User: What surface does this nanobody cover on its target, a PD-(D/E)XK nuclease superfamily protein from Actinomycetes?

Target: MTADPRSFVRPDGTFDLPKMISEFTEFWMEHGEFLTSRDYYHEAAPQLVLMGFLQRVVNGGGYVDREYGVGTGRTDLLIRWPHTAEDGTRRLQREALELKVWREGRADPLRAGLGQLDRYLDRLGLATGVLVIFDQRPNAEDIVERTVITTATSPAGRTVTLVRA

Starting nanobody: EVQLVESGGGLVQPGGSLRLSCTTSTSNFKKFFMGWYRQAPGKQRELVASIDGIGVAVYADSMKGRFTISRDNARNTVFLEMNNLTTEDTAVYYCNAKKLIRIGNVRNYWGQGTQVTVSS

Co-folded model of the target and the binder:
């Protein structure tokens, strides 16, 4: 069975994390400002917007586990995606995300977020992960201009994906 | 397509200081995540420090505040200031530039390395 262009499952049965991130950032550029604005009846935290997107994407094929950091504005997410490899072996793909919100009066959370991602990856035994920083400052650049996918090196020396949104 | 040229290594006594420089050939320098790594004999290459295009520095957990990374985007150059050096800092130091091609696909560019030797 070939992958549907809107599917997040690769032909080998694995979860297409790059596609998920790319489509989330497109969704965010179109809707994120409205969904997180004070004019929205129940202002959605940016972490909840991403979590809702992820739940829809993994529906029926995988799981999203979550932990919230009290008083830090961070959220640890783990995508667990069971699949059958080409050799017939049942495997569990795991993808880790650390979510941070950058609010006015606070330093850029990059260094702290990378350190927190390192500790999360250490606990999980994973080589890499994704750091997502939602810039929620009143003076943030326009959402289209600030939403980028790039890379970073963590304090533990890991090459990770960095999303600023 | 990106060339990295390190300079500033050499022999120094314990307690001494060195400043490493790495110049790149790219017109898009500020879009690269830059870093310094080191490799001592018989050990794996390890991160020392890294810095994004706007100057936000990240230091490896093993560093104790003796090293400072900085960049000059006008000169396409990244620096590592190393102070209070000890014999444990003896290593080949490598400049690194990272560019994300796609998620899960990061292109690394490495310099040739510059030797730092701390010896009395």
């Amino acid at each position: 069975m070939t992958a549907d262009p809107r599917s997040f499952v690769r032909p080998d049965g694995t979860f297409d994390l790059p596609k998920m991130i790319s489509e989330f950032t497109e969704f965010w550029m179109e809707h994120g400002e409205f969904l997180t604005s004070r004019d929205y009846y129940h202002e959605a935290a940016p972490q909840l917007v991403l979590m809702g997107f992820l739940q829809r994407v993994v529906n029926g094929g995988g799981y999203v586990d979550r932990e919230y950091g009290v008083g830090t504005g961070r959220t640890d997410l783990l995508i667990r995606w069971p699949h059958t490899a080409e050799d017939g072996t049942r495997r569990l793909q795991r993808e880790a995300l650390e979510l941070k919100v950058w609010r006015e009066g606070r330093a850029d959370p990059l260094r702290a977020g990378l350190g927190q991602l390192d500790r999360y990856l250490d606990r999980l035994g994973l080589a890499t992960g994704v750091l997502v920083i939602f810039d929620q400052r009143p003076n943030a650049e326009d959402i289209v201009e600030r939403t980028v996918i790039t890379t970073a090196t963590s304090p533990a020396g890991r090459t990770v994906t960095l999303v600023r949104a | 397509e990106v060339q990295l040229v390190e300079s500033g290594g050499g022999l120094v006594q314990p307690g001494g200081s060195l400043r490493l420089s790495c110049t790149t050939s790219t017109s898009n320098f500020k879009k690269f995540f830059m870093g310094w790594y080191r490799q001592a004999p018989g050990k794996q290459r390890e991160l020392v420090a890294s810095i994004d295009g706007i100057g936000v520095a990240v230091y490896a957990d093993s560093m104790k505040g003796r090293f400072t990374i900085s960049r000059d985007n006008a000169r396409n150059t990244v620096f590592l200031e190393m102070n209070n050096l000890t014999t444990e800092d003896t290593a080949v130091y490598y400049c690194n530039a990272k560019k994300l091609i796609r998620i899960g696909n990061v292109r690394n560019y490495w310099g040739q390395g510059t030797q730092v030797t701390v010896s009395s």

Reply: It covers threonine-rich strands, a loop and neighboring helices. Numbering each chain sequentially, the binder's Phe33, Leu100 and Val106 lie against the target's strand surface around Thr151. Binder Ile103 reaches target Pro18 and Ile21, while binder Val56 and Val58 meet target Leu110 and Leu114. All structures and binding outcomes here are computed predictions, not measurements.

User: How does F32Y/D52E compare with the start?

Reply: Predicted binding is greatly improved. In CDR2, Asp52 only grazes target Leu110 and Arg164, whereas Glu52 rests on Leu110 and forms a salt bridge with Arg164. Its extra methylene plausibly supplies the reach, despite the like charge of target Asp108 nearby. Neither residue at CDR1 position 32 makes a lasting contact, though the mutations' effects cannot be separated. This mutant becomes the current lead.

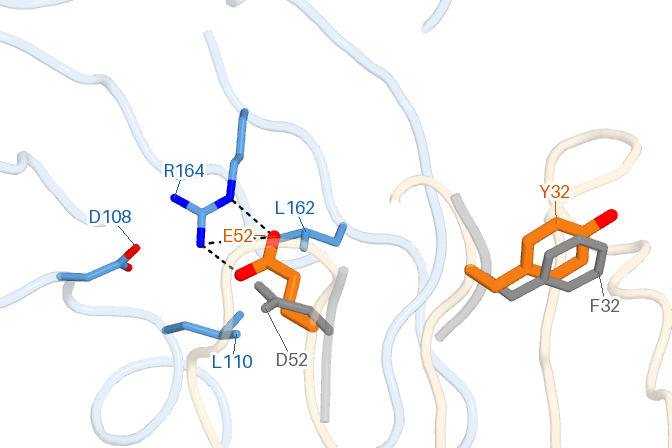
D52E and F32Y with target Asp108, Leu110 and Arg164, showing old side chains in gray, new ones in orange and target residues in blue. Each close-up shows one of several predicted models, with close polar atoms joined by dashes; the description keeps to bonds found in a majority of the models.

User: What does Y59L/K98L do on that background?

Reply: It ranks much lower. In CDR2, position 59 trades a faint touch on target Pro155 for one on Arg111. In CDR3, Leu98 settles against target Thr151, which Lys98 only brushes, but binder Leu47 loses target Thr153. These modest shifts do not clearly explain so large a drop.

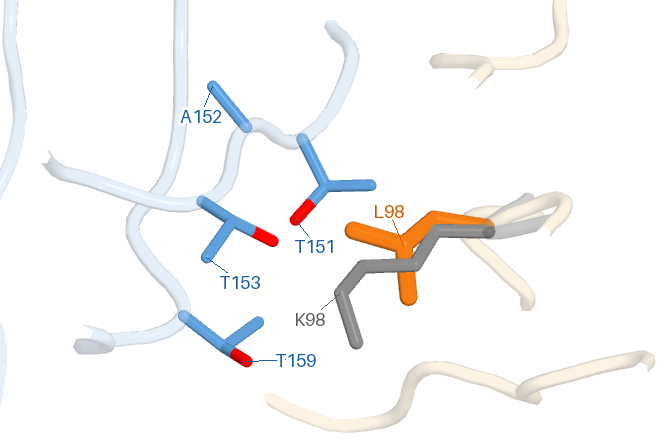
K98L with target Thr151, Ala152, Thr153 and Thr159.

User: And F33Y, in CDR1?

Reply: It is predicted to be helpful. Tyr33 keeps the ring's packing against target Thr151, Ala152 and Thr153 and adds a hydrogen bond to the Thr153 backbone. The hydroxyl probably secures a ring that already fits the strand. The current lead now carries F32Y/F33Y/D52E.

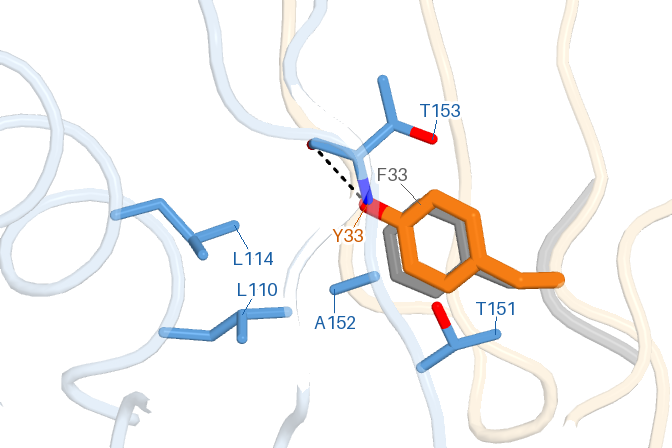
F33Y with target Thr151, Ala152 and Thr153.

User: What happens with Y59K/K98P?

Reply: The mutant underperforms badly in silico. Binder Tyr59 and Lys98 make only glancing contacts, yet their replacement leaves no reliable binding arrangement. Proline may distort the base of CDR3, although Lys59 could also contribute.

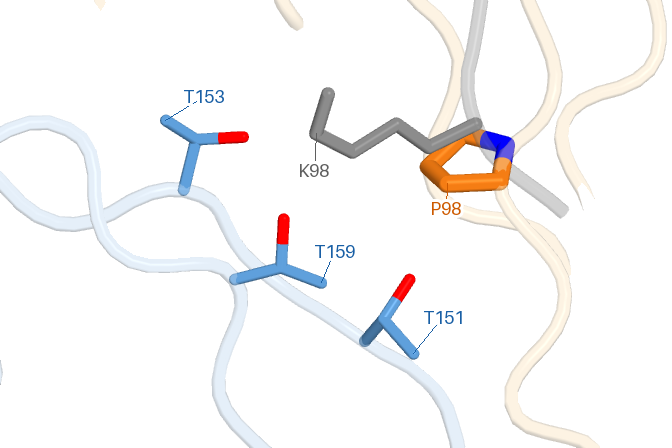
K98P with target Thr151, Thr153 and Thr159.

User: How does I103P fare, in CDR3?

Reply: Predicted binding is sharply reduced. Pro103 touches the same target residues as isoleucine, namely Pro18, Ile21, Ile149 and Thr161, so the contacts do not explain the loss. Proline's constrained backbone may suit this loop poorly.

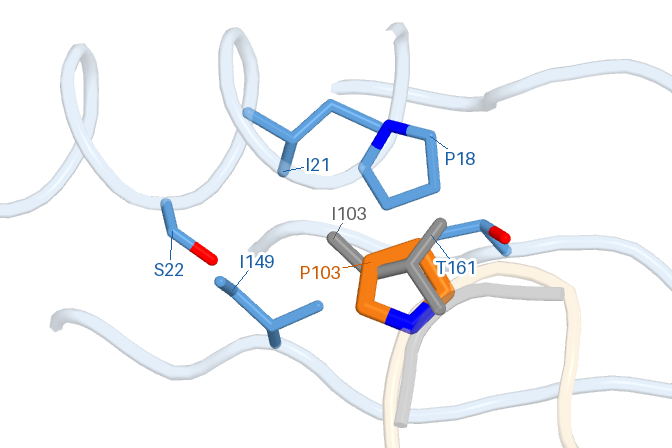
I103P with target Pro18, Ile21, Ile149 and Thr161.

User: What about L100N, in the same loop?

Reply: It is computed to be strongly unfavorable. Leu100 lies along target Ile149, Thr150 and Thr151, and with asparagine the binder cannot be placed with confidence. The side chains are similar in size, which suggests that this strand needs a nonpolar partner here.

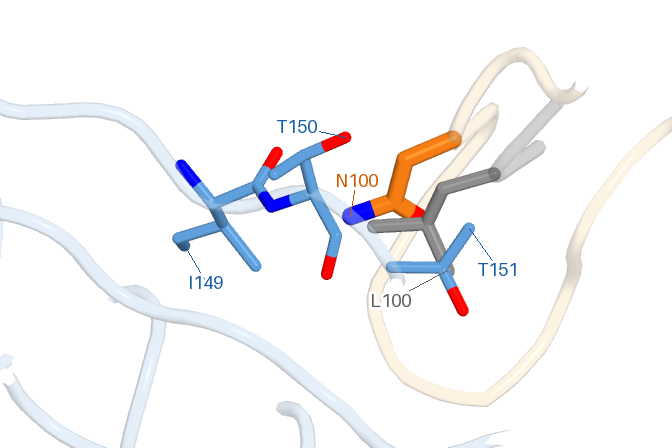
L100N with target Ile149, Thr150 and Thr151.

User: Where does Y33Q/E52L rank?

Reply: It ranks lower than the current lead. Gln33 retains the bond to target Thr153's backbone and adds another to that residue, but gives up Thr151. Leu52 meets target Leu110 and Ala152 without the Arg164 salt bridge, and binder Val58 loses Leu110. The added hydrogen bond apparently cannot cover the combined losses.

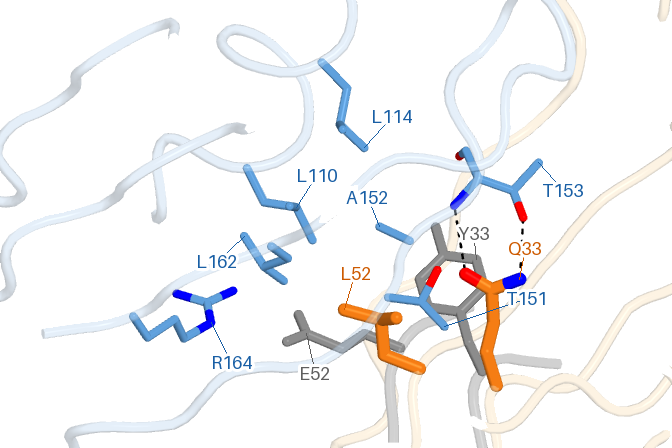
Y33Q and E52L with target Leu110, Thr151, Thr153 and Arg164.

User: What is the prediction for E52M/V106I?

Reply: The pair is predicted to be very harmful, and no dependable pose emerges. Methionine cannot reproduce Glu52's salt bridge to target Arg164, and isoleucine may crowd the spot where CDR3's Val106 meets target Thr151 and Thr159. Either could be responsible.

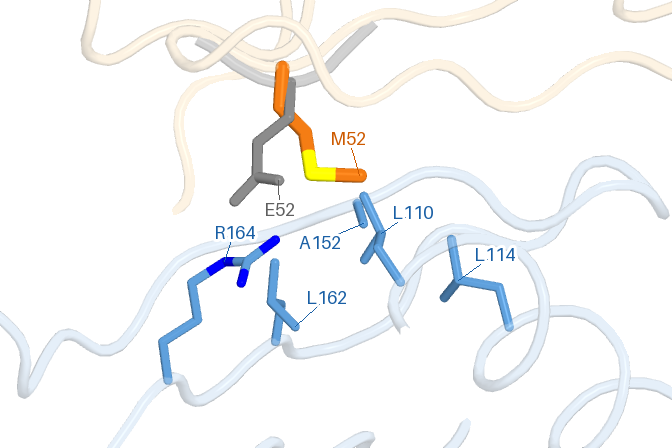
E52M, laid onto the earlier design's pose, with target Leu110, Ala152 and Arg164.

User: And L100D/I103H?

Reply: This mutant ranks far below the current lead, with its placement uncertain. Binder Leu100 and Ile103 normally share target Ile149 and cover the surface on either side. Burying a carboxylate and a polar ring there would probably cost favorable interactions with water.

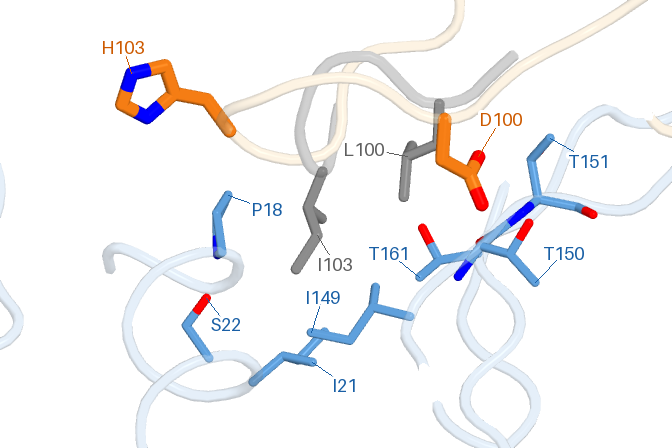
I103H and L100D, laid onto the earlier design's pose, with target Pro18, Ile21, Ile149 and Thr151.

User: What does Y59I do by itself?

Reply: Predicted binding is essentially unchanged. Tyr59 skims target Pro155, while Ile59 hydrogen-bonds through its backbone to target Arg111. That arginine also gains a salt bridge with binder Asp61 and contact with the like-charged binder Lys64. Binder Leu47 loses target Thr153 and Gly157, and Glu52 is no longer close to target Asp108. Gains and losses seem to cancel, and the current lead keeps Tyr59.

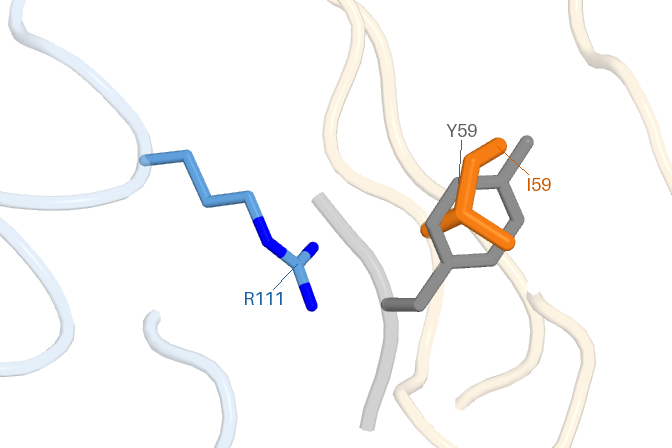
Y59I with target Arg111.

User: How about I103T?

Reply: It underperforms by a wide margin in silico. Thr103 holds on to target Pro18 but loses Ile21, Ile149 and Thr161, and binder Ala57 loses its backbone hydrogen bond to target Arg111. Threonine is branched like isoleucine, but its hydroxyl is probably a poor match for this largely hydrophobic patch.

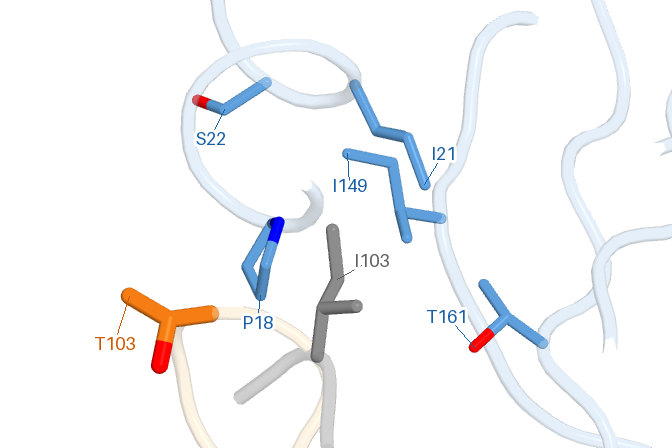
I103T with target Pro18, Ile21, Ile149 and Thr161.

User: What comes of E52W/V58L, both in CDR2?

Reply: Predicted binding is greatly reduced, and the binder adopts a different pose. Trp52 lies against target Phe27 and His31, hydrogen-bonding to the latter, while Leu58 meets target His42. These replace Glu52's salt bridge and Val58's packing on target Leu110, Leu114 and Pro155. The original site may not accommodate the added bulk.

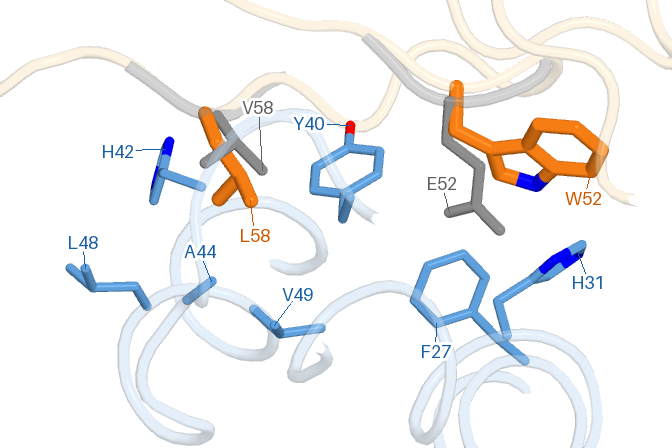
V58L and E52W, with the old binder laid onto the new pose, beside target Phe27, His31 and His42.

User: And V58I/I103R?

Reply: That combination is computed to be highly unfavorable and yields no trustworthy pose. Arginine would bring a long, charged chain to the nonpolar patch at target Ile21 and Ile149. Ile58 might also crowd target Leu114 and Pro155, so the cause remains open.

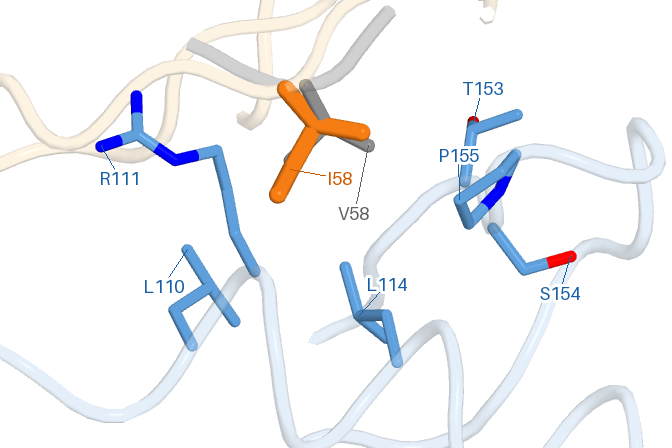
V58I with target Leu110, Leu114 and Pro155.

User: How does A57W/Y59L compare?

Reply: It ranks much lower, and the binder's position is unresolved. CDR2's Ala57 sits close enough to bond through its backbone to target Arg111, so tryptophan may not fit. Leu59 also appears in an earlier low-ranking pair and cannot be cleared.

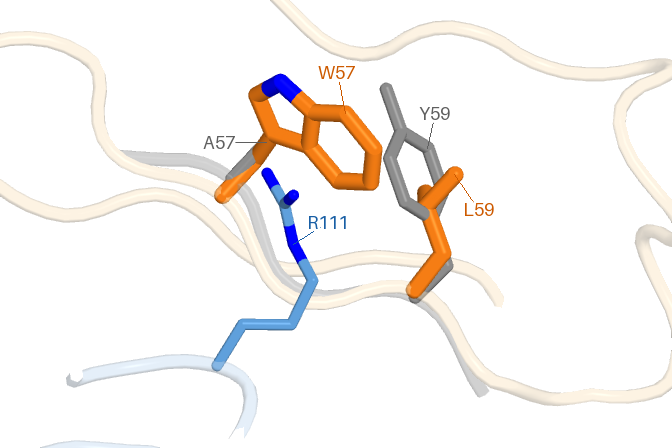
A57W and Y59L, laid onto the earlier design's pose, with target Arg111.

User: What about I54G/I103V?

Reply: It outperforms the current lead in silico. In CDR2, Ile54 only brushes target Asp108 and Arg164, and Gly54 has no persistent contact. Val103 keeps target Pro18, Ile21 and Thr161 while letting go of Ile149. The contacts do not explain the gain, though glycine may ease the CDR2 turn while valine preserves a branched, nonpolar shape. Both mutations join the current lead.

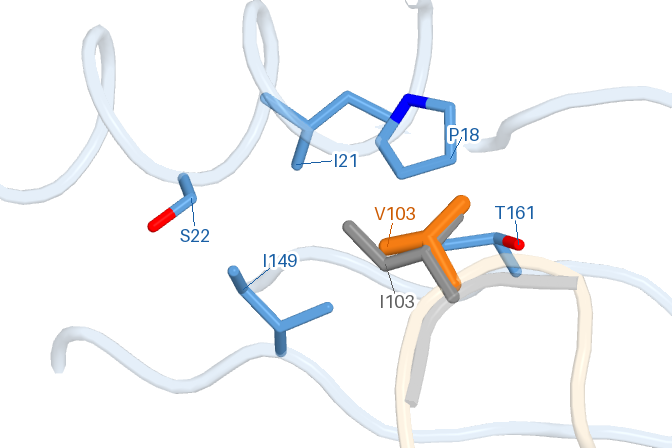
I103V with target Pro18, Ile21, Ile149 and Thr161.

User: From there, what does L100I/V103L do?

Reply: It is predicted to be severely harmful. Ile100 retains target Thr150 but loses Ile149 and Thr151. Leu103 keeps target Pro18 and exchanges Ile21 and Thr161 for Ser22 and Ile149. Both side chains remain hydrophobic, so shape appears to matter at one or both positions.

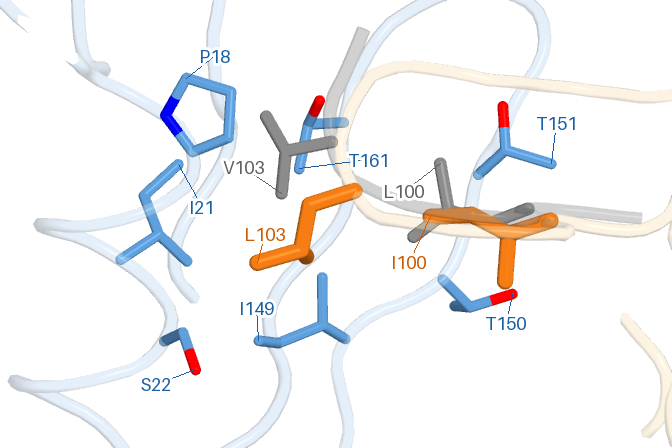
V103L and L100I with target Pro18, Ile21, Ser22, Ile149 and Thr150.

User: How does A57V/V58T turn out?

Reply: Predicted binding is reduced substantially. Val57 preserves the backbone bond to target Arg111, and Thr58 meets target Leu114 and Pro155 just as valine does. The contacts offer no explanation, but a hydroxyl against nonpolar residues or branching at position 57 could carry a cost.

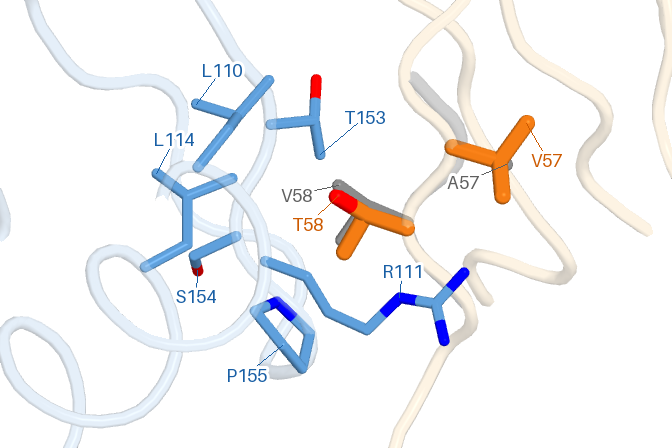
V58T and A57V with target Arg111, Leu114 and Pro155.

User: And K98W?

Reply: It ranks far lower, with no convincing placement on the target. Lys98 lightly touches target Thr151, Thr153 and Thr159. Light contact need not mean spare room, and a rigid indole may clash where flexible lysine fits.

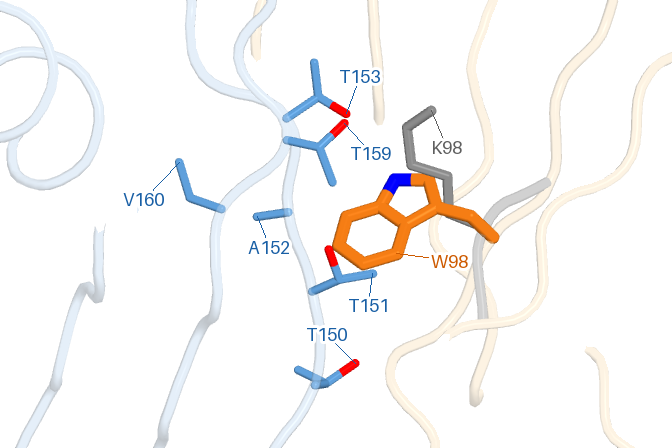
K98W, laid onto the earlier design's pose, with target Thr151, Thr153 and Thr159.

User: Which design ranks highest overall?

Reply: The one carrying F32Y/F33Y/D52E/I54G/I103V. Its predicted binding is greatly improved over the start, and its interface is modelled with confidence.

Final sequence: EVQLVESGGGLVQPGGSLRLSCTTSTSNFKKYYMGWYRQAPGKQRELVASIEGGGVAVYADSMKGRFTISRDNARNTVFLEMNNLTTEDTAVYYCNAKKLIRVGNVRNYWGQGTQVTVSS

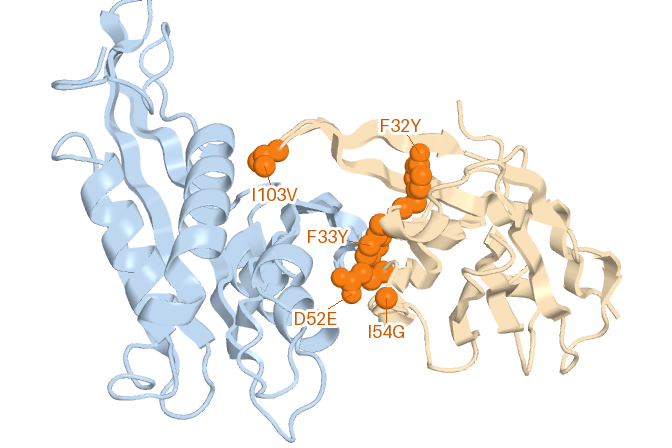
The whole final complex, with the target pale blue, the binder pale orange and side chains that differ from the start as orange spheres.

User: What does this target want from a binder?

Reply: The predictions favor closely fitted nonpolar packing with a few well-placed polar groups. Along the target's strands, they favor binder Leu100, Val106 and Tyr33, whose hydrogen bond to target Thr153 accompanies the only gain isolated to a single mutation. The target's Pro18 and Ile21 patch suits valine or isoleucine at binder position 103.

In CDR2, the favored design has Glu52 reaching target Arg164, a small Ala57 bonding to Arg111, and Val56 and Val58 covering Leu110 and Leu114. The framework contributes too, with Leu47 on target Thr153 and Asp61 bonding backbone to backbone with target Pro155. Binder Tyr32 and Gly54 are retained, but their individual value is unknown.

The predictions argue against polar residues at binder positions 100 and 103, proline at 103 and tryptophan at 98. Paired mutations also caution, less conclusively, against losing the charge at 52, enlarging 57 or 58, and changing the branching at 100 and 103.